Side-chain replacements in a minibinder against an LpdD-like domain

The starting design is an 89-residue minibinder that lays its first two helices across the strands of its target, an LpdD-like chaperone-like domain-containing protein from Paenibacillaceae. All structures and outcomes described here are predictions from a model, untested by measurement.

Target: MSSQKIDSKWSEAIRIRSIRMGVDVAFIVTGGKAHIGAAATAYWSEDGNVRVNALSLPGHREEELAAELATMASRSLRRTVAVVAGLHFEQPTKQDIEAIVAEARNKMKQVLNGESGTTE

Starting design: HSQDELQEELIQAIARIVDALLEEMRDDDDDDDDDDDDDDDDDDDSTTTSEERREAVIALLEQIFKVMAERHGLPWEPFQAFLDRFRGG

The predicted pose of the binder on its target:
């Protein structure tokens, strides 16, 4: 029935903000103490493929997440998408990291489906 | 010239991205004590320094700006000028 137990710890801890860049979009994905650690840009090349560029700073591991989110959004929106990710939590377990990544994916899917697309 | 207007729109959007990133990174609750200790030992902790955060933001913005300029056929110089002013000019 309504026994869904949304992991509200991660749902409230992870935010996605969208900022229009003309016809394209930037997403800022933050959580915990938001120390920026990675960015990615995904775009459609003339050969019909989405290409992605990603960068991580030393000591940060958000590059794969940023690239994945940017690719997902670019495919869905058919636009160039930039993702900037800053996710920093104290001493996360491996299980915590997996849940954080899953929640970030879920929130991006919600934004792309138009269910929670807040624009600033 | 609509290309000039697009470039200004992108620079304004990037300025909003900069403001948002710096605001998110400045929200440090552990630095709000007003004790007598005047920030005497926090600079060499494992936390990222303010200067490192600024350089990180600039590096990420360069990646974004380069893709946007290429995709829209825009000259790079105005984006670089903005980054230079942000960096310290």
């Amino acid at each position: 029935m309504s026994s869904q137990k949304i992991d509200s710890k991660w749902s409230e801890a992870i935010r996605i903000r969208s900022i229009r860049m003309g016809v394209d979009v930037a997403f800022i994905v933050t959580g915990g103490k938001a120390h920026i650690g990675a960015a990615a840009t995904a775009y459609w090349s003339e050969d019909g493929n989405v290409r992605v560029n990603a960068l991580s700073l030393p000591g940060h591991r958000e590059e794969e997440l940023a690239a994945e989110l940017a690719t997902m959004a670019s495919r869905s929106l058919r636009r160039t998408v930039a993702v900037v990710a800053g996710l920093h939590f104290e001493q996360p377990t491996k299980q915590d990291i997996e849940a954080i990544v899953a929640e970030a994916r879920n929130k991006m899917k919600q934004v792309l489906n138009g269910e929670s697309g807040t624009t600033e | 010239h609509s290309q000039d207007e697009l470039q200004e729109e992108l620079i304004q959007a990037i300025a909003r991205i900069v403001d948002a990133l710096l605001e998110e990174m400045r929200d440090d609750d552990d630095d709000d004590d007003d004790d007598d200790d005047d920030d005497d030992d926090d600079d060499d902790d494992s936390t990222t320094t303010s200067e490192e955060r600024r350089e990180a933001v600039i590096a990420l913005l360069e990646q974004i700006f380069k893709v946007m300029a290429e995709r829209h056929g825009l000259p790079w110089e105005p984006f670089q000028a903005f980054l230079d002013r942000f960096r310290g000019g």

In the binder's first helix, Leu10, Ala13, Ile17 and Leu21 cover a nonpolar strip running from target Met21 to Ile28 and Val84, while Glu24 forms salt bridges with target Arg15 and Arg17. In the second, Leu60, Ile64, Val67 and Met68 rest on the sheet, and His72 hydrogen-bonds to target Asp24. Each mutant is made from, and compared with, the best design so far.

The first mutant, L10G/A56V, alters binder residues that touch target Met21 and Leu57, respectively. Predicted binding is much weaker. The model finds no reliable placement for the binder. Glycine removes a nonpolar side chain and valine favors helices less than alanine, so either could be responsible.

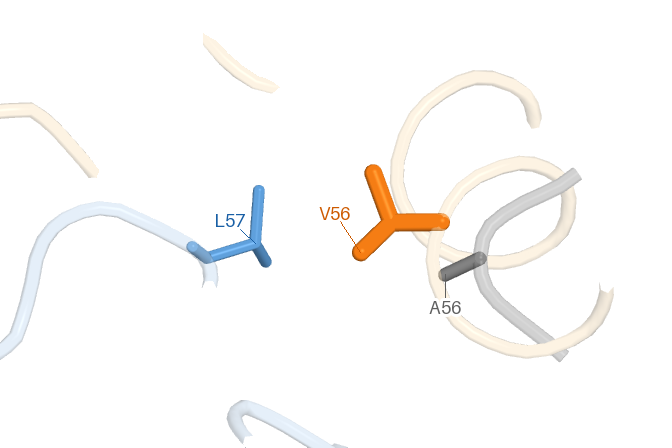
A56V beside target Leu57, with the old side chain gray, the new one orange and target residues blue, as in all close-ups. Throughout, dashed lines are the polar contacts of just the one model drawn; the description keeps to bonds found in a majority of the models.

D39N/L60V changes a loop aspartate with no stable target contact and a leucine lying on target Ala38, Ala39 and Leu55. Computed binding goes up sharply, and both replacements are kept. Val60 sits on target Ala39 and Val84, and binder Ile64 gains target Met21, although binder Ala56 slips from Leu57. Asn39 stays uninvolved. The shorter valine may seat the helix better, but it is not tested alone.

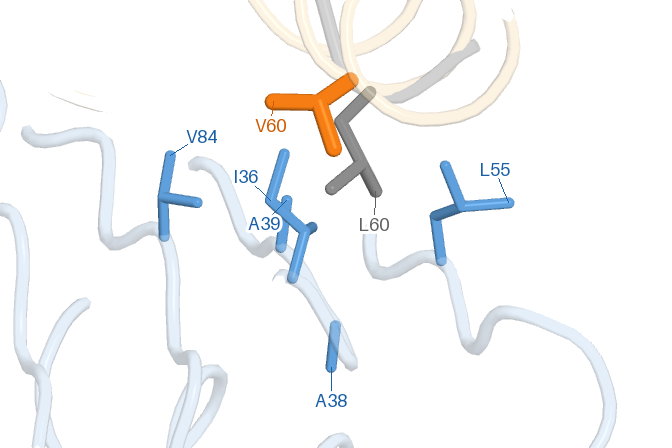
L60V with target Ile36, Ala38, Ala39, Leu55 and Val84.

In L21F/E24P, the leucine covers target Ile28, Ile36 and Val84, and the glutamate pairs with the target arginines and hydrogen-bonds to Thr30. The modelled interface deteriorates badly. Phe21 additionally reaches target Thr30 and His35, but Pro24 holds nothing, and a salt bridge from binder Glu23 to target Arg17 also goes. Lost charge pairing and proline's disruption of the helix probably outweigh any added packing.

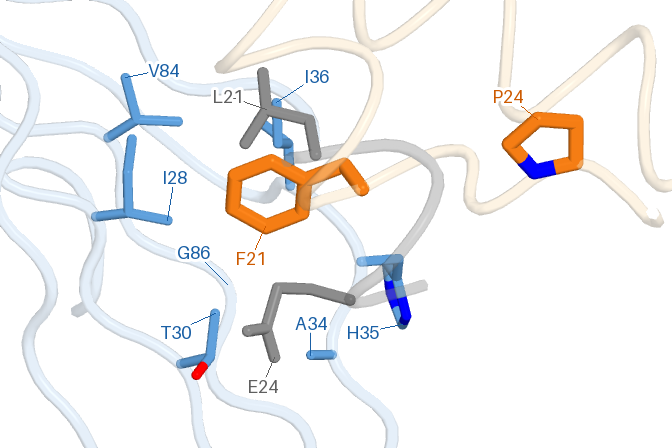
L21F/E24P with target Ile28, Thr30, His35, Ile36 and Val84.

E9P/I17V/A20G involves three first-helix residues. The isoleucine rests on target Ile19 and Ala26, while the glutamate only grazes Gly22 and the alanine brushes Arg17, Ile19 and Ile28. Predicted affinity falls steeply. No dependable complex emerges, perhaps because proline and glycine destabilize the helix while valine fills less space.

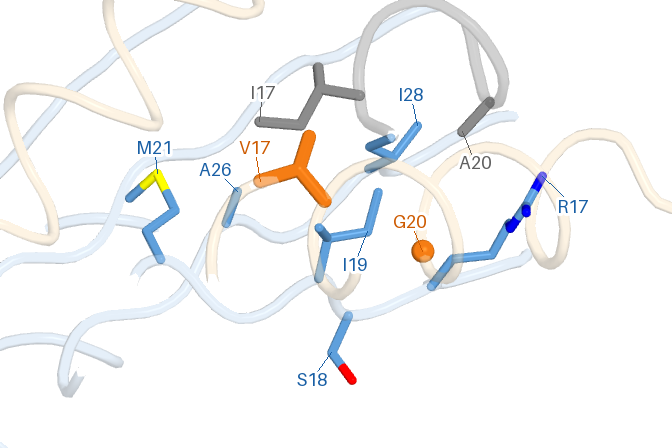
I17V/A20G laid onto the earlier design's pose, near target Arg17, Ile19, Ala26 and Ile28.

E9G/F65E replaces the same glutamate by target Gly22, together with a phenylalanine that leans on target Met21. Computed binding drops a long way. Neither new residue keeps a lasting contact. A carboxylate is a poor substitute for a ring against methionine, and glycine may also loosen the first helix.

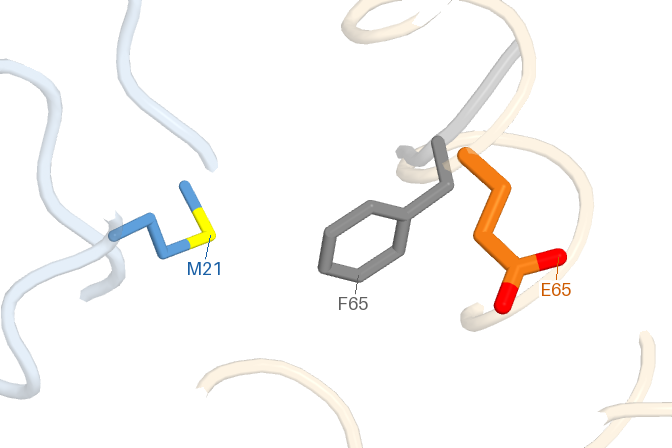
F65E beside target Met21.

L10F/E24F puts aromatic rings in place of the leucine on target Met21 and the glutamate bridging target Arg15 and Arg17. Predicted binding weakens greatly. The binder's position becomes uncertain, leaving no contacts to interpret. Phe24 cannot form salt bridges, and Phe10 may be too bulky.

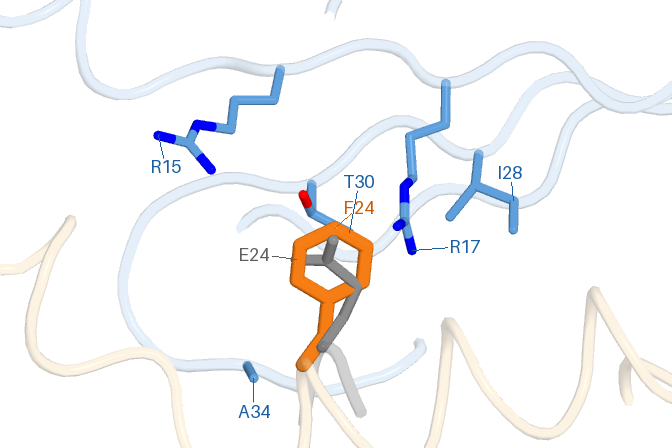
E24F with target Arg15, Arg17, Ile28, Thr30 and Ala34.

In M25F/A56L, the loop methionine touches target Ile36 and the alanine skims target Leu57. Predicted affinity falls. Phe25 spreads over target Ile28, Thr30, Ala34, His35, Ile36 and Gly86, and Leu56 meets Ile36, Gly37 and Leu57. However, binder Leu21 loses target Ile36 and binder Val60 loses Val84, suggesting that the added bulk displaces existing packing.

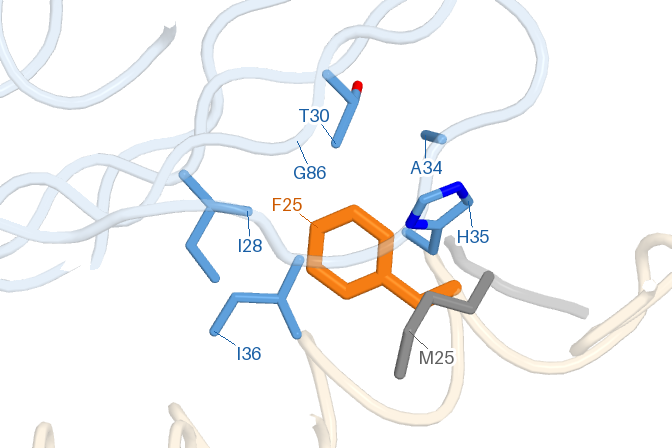
M25F with target Ile28, Thr30, Ala34, His35, Ile36 and Gly86.

A13E/E24S changes the alanine against target Met21 and the glutamate paired with the target arginines. The result is a large fall in computed binding. The model cannot settle on a binding position. Glu13 would bring charge to a nonpolar spot, while Ser24 gives up the charge that suits the arginines.

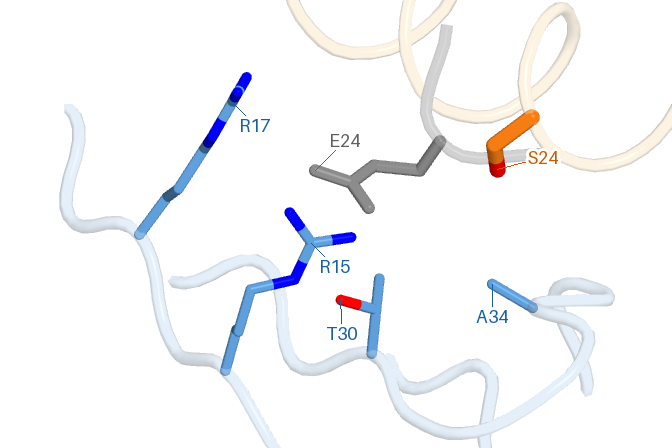
E24S with target Arg15, Arg17, Thr30 and Ala34.

A20F/A56L enlarges two alanines, the first lightly touching target Arg17, Ile19 and Ile28, the second Leu57. The modelled interface deteriorates markedly. Phe20 lies against target Arg17, and Leu56 again meets Ile36, Gly37 and Leu57. Binder Glu23 loses its salt bridge and binder Phe65 leaves target Met21, so the larger side chains may be wedging the helices out of place.

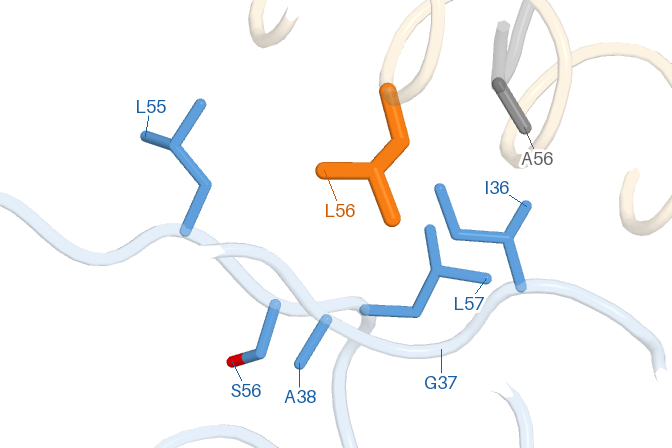
A56L with target Ile36, Gly37 and Leu57.

A20L/M68F alters that first-helix alanine near target Arg17 and a methionine lying on target Met21, Asp24 and Thr80. Predicted binding is far weaker. Leu20 contacts target Arg17 and Ile28, and Phe68 adds Val81 and Ala82. Yet binder Ala13 and Leu21 lose target Met21 and Ile28, respectively, and the Glu23 salt bridge breaks again. Crowding at binder position 20 is a plausible cause, though Phe68 may contribute.

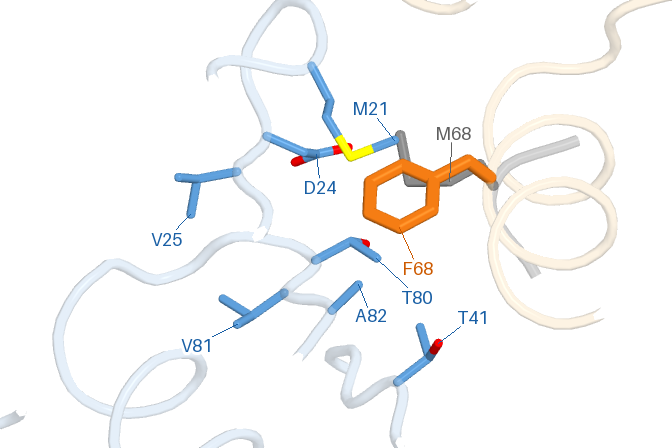
M68F with target Met21, Asp24, Thr80, Val81 and Ala82.

A13T/E24S returns to the alanine on target Met21 and the glutamate between target Arg15 and Arg17. Computed binding goes down heavily. Again no placement is trustworthy. Since the result recurs with an uncharged residue at binder position 13, the shared loss of Glu24 is the simplest explanation, although that position may also accept nothing larger than alanine.

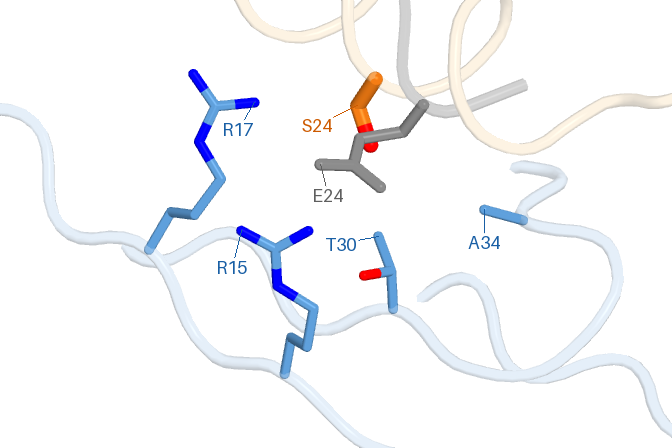
E24S near target Arg15, Arg17, Thr30 and Ala34.

M25F/F82E combines the replacement of the methionine on target Ile36 with that of a third-helix phenylalanine lacking any regular target contact. Predicted affinity rises, and this becomes the best design so far. Phe25 covers the same broad patch as before, from target Ile28 to Gly86, as binder Leu21 gives up Ile36. Glu82 does not engage the target. The ring probably fills this patch well, which would implicate Leu56 in the earlier decline, though an indirect benefit from Glu82 is possible.

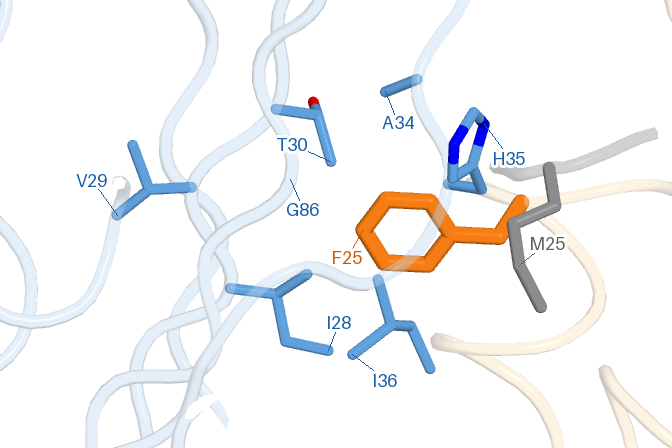
M25F among target Ile28, Thr30, Ala34, His35, Ile36 and Gly86.

In A20G/A59L/Q63H, the alanines lie at the fringes of target Arg17 and Leu55, respectively. The glutamine rests on target Leu55 and hydrogen-bonds to Thr41 and the backbone of Asn53. Computed binding is essentially unchanged, and the mutant is set aside. His63 preserves these interactions and adds packing on target Ala39, Asn53 and Ala54. Leu59 reaches target Leu57, and Gly20 stays marginal. Gains in packing may be offset by glycine's cost to the helix.

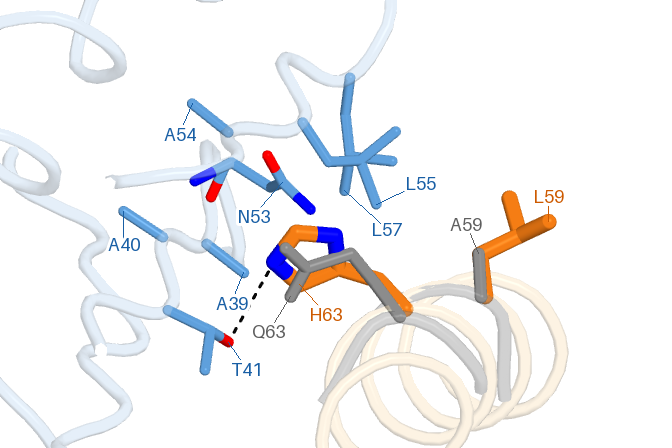
Q63H/A59L with target Ala39, Thr41, Asn53, Ala54, Leu55 and Leu57.

L10V/R71Y changes the leucine on target Met21 and an arginine lying along target Tyr43. Predicted affinity falls substantially. Tyr71 still meets Tyr43, but Val10 no longer holds target Met21, and binder Phe65 loses it too. Uncovering that methionine is a likely cause, though the arginine's removal may also matter.

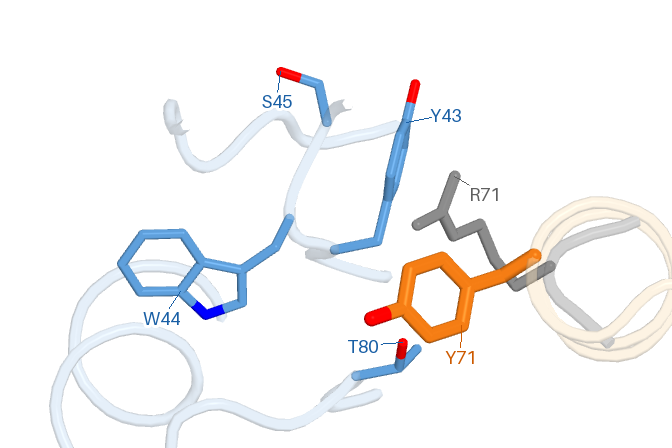
R71Y with target Tyr43, Trp44, Ser45 and Thr80.

I14V/Q63H/A69V alters the glutamine bonded to target Thr41 and Asn53, plus two residues without persistent target contacts. The modelled interface improves, and all three replacements are carried forward. His63 again combines the hydrogen bonds with wider packing. Binder Ala20 settles on target Ile19, while binder Glu24 loses its hydrogen bond to Thr30. A flat, polar ring seems suited to this part of the sheet, but the valines, which stay off the target, could help by adjusting the binder's own packing.

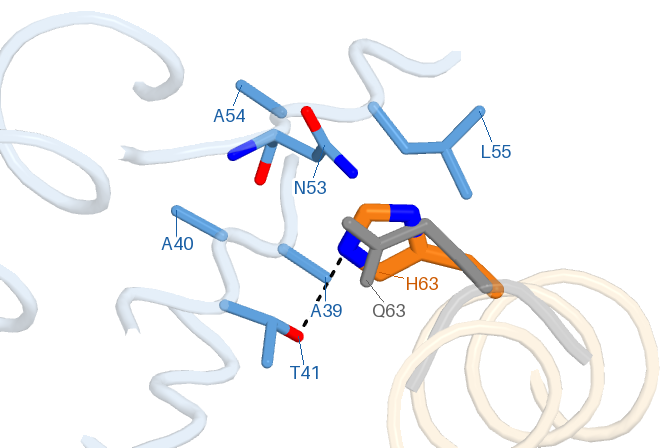
Q63H with target Ala39, Thr41, Asn53, Ala54 and Leu55.

H1R/D43M replaces the N-terminal histidine and a loop aspartate, neither in consistent contact with the target. Predicted binding stays about level, so neither is adopted. Arg1 only brushes target Gly22 and Val23, and Met43 finds no partner, which may explain the lack of effect.

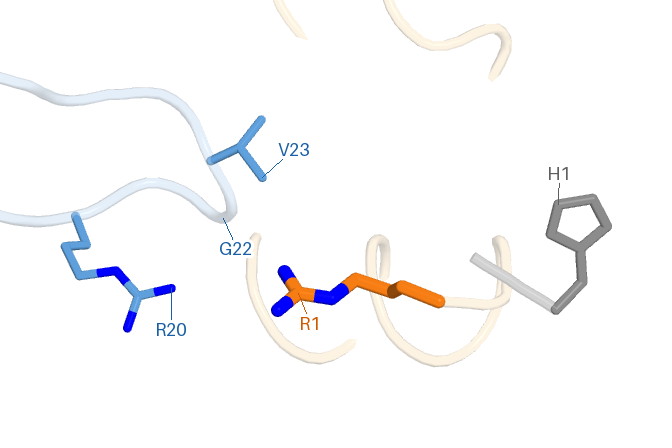
H1R near target Arg20, Gly22 and Val23, with the old binder laid onto the new pose.

D43M/F65A pairs the same unengaged loop position with the phenylalanine on target Met21. Computed binding goes down. Ala65 no longer reaches the methionine, and binder His63 and Val67 lose packing on target Ala39 and Tyr43. Because D43M appeared harmless in the preceding mutant, removal of the ring is the likelier cause.

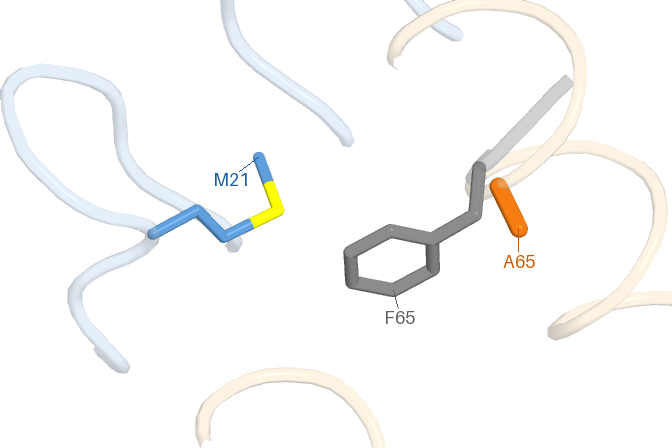
F65A beside target Met21.

The best design overall carries I14V/M25F/D39N/L60V/Q63H/A69V/F82E. Its interface is modelled with confidence, and its predicted binding is much stronger than that of the starting design.

Final design: HSQDELQEELIQAVARIVDALLEEFRDDDDDDDDDDDDNDDDDDDSTTTSEERREAVIAVLEHIFKVMVERHGLPWEPFQAELDRFRGG

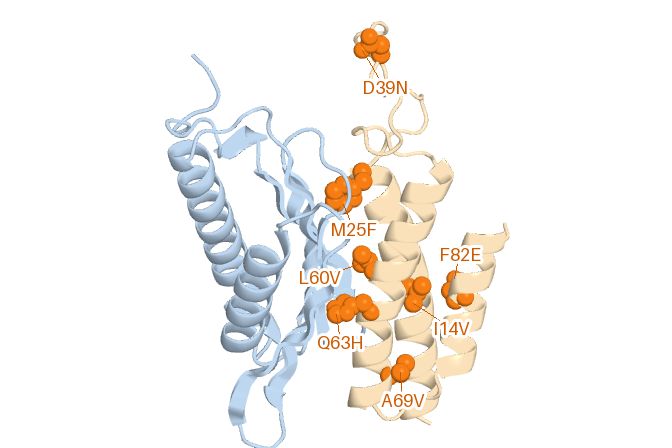
The whole final complex, with the target pale blue, the binder pale orange and side chains that differ from the start as orange spheres.

For this target, the predictions favor a nonpolar enclosure around its Met21, supplied by binder Leu10, Ala13, Ile17, Ile64, Phe65 and Met68, and an acidic residue at binder position 24 facing its Arg15 and Arg17, supported by Glu23. They also favor leucine at binder position 21 on target Ile28 and Val84, an aromatic ring at 25 over the target's Ala34–Ile36 loop, a compact valine at 60, and a histidine at 63 that both packs and hydrogen-bonds. Binder Val67, Arg71 and His72 complete the interface near target Tyr43 and Asp24.

The predictions argue against removing the charge at binder position 24, shrinking 10 or 65, enlarging 13, 20 or 56, and placing proline in the first helix. Because replacements were always made in groups, these preferences are inferences. Extra contacts from a larger side chain often came with weaker predicted binding when established packing or salt bridges were lost.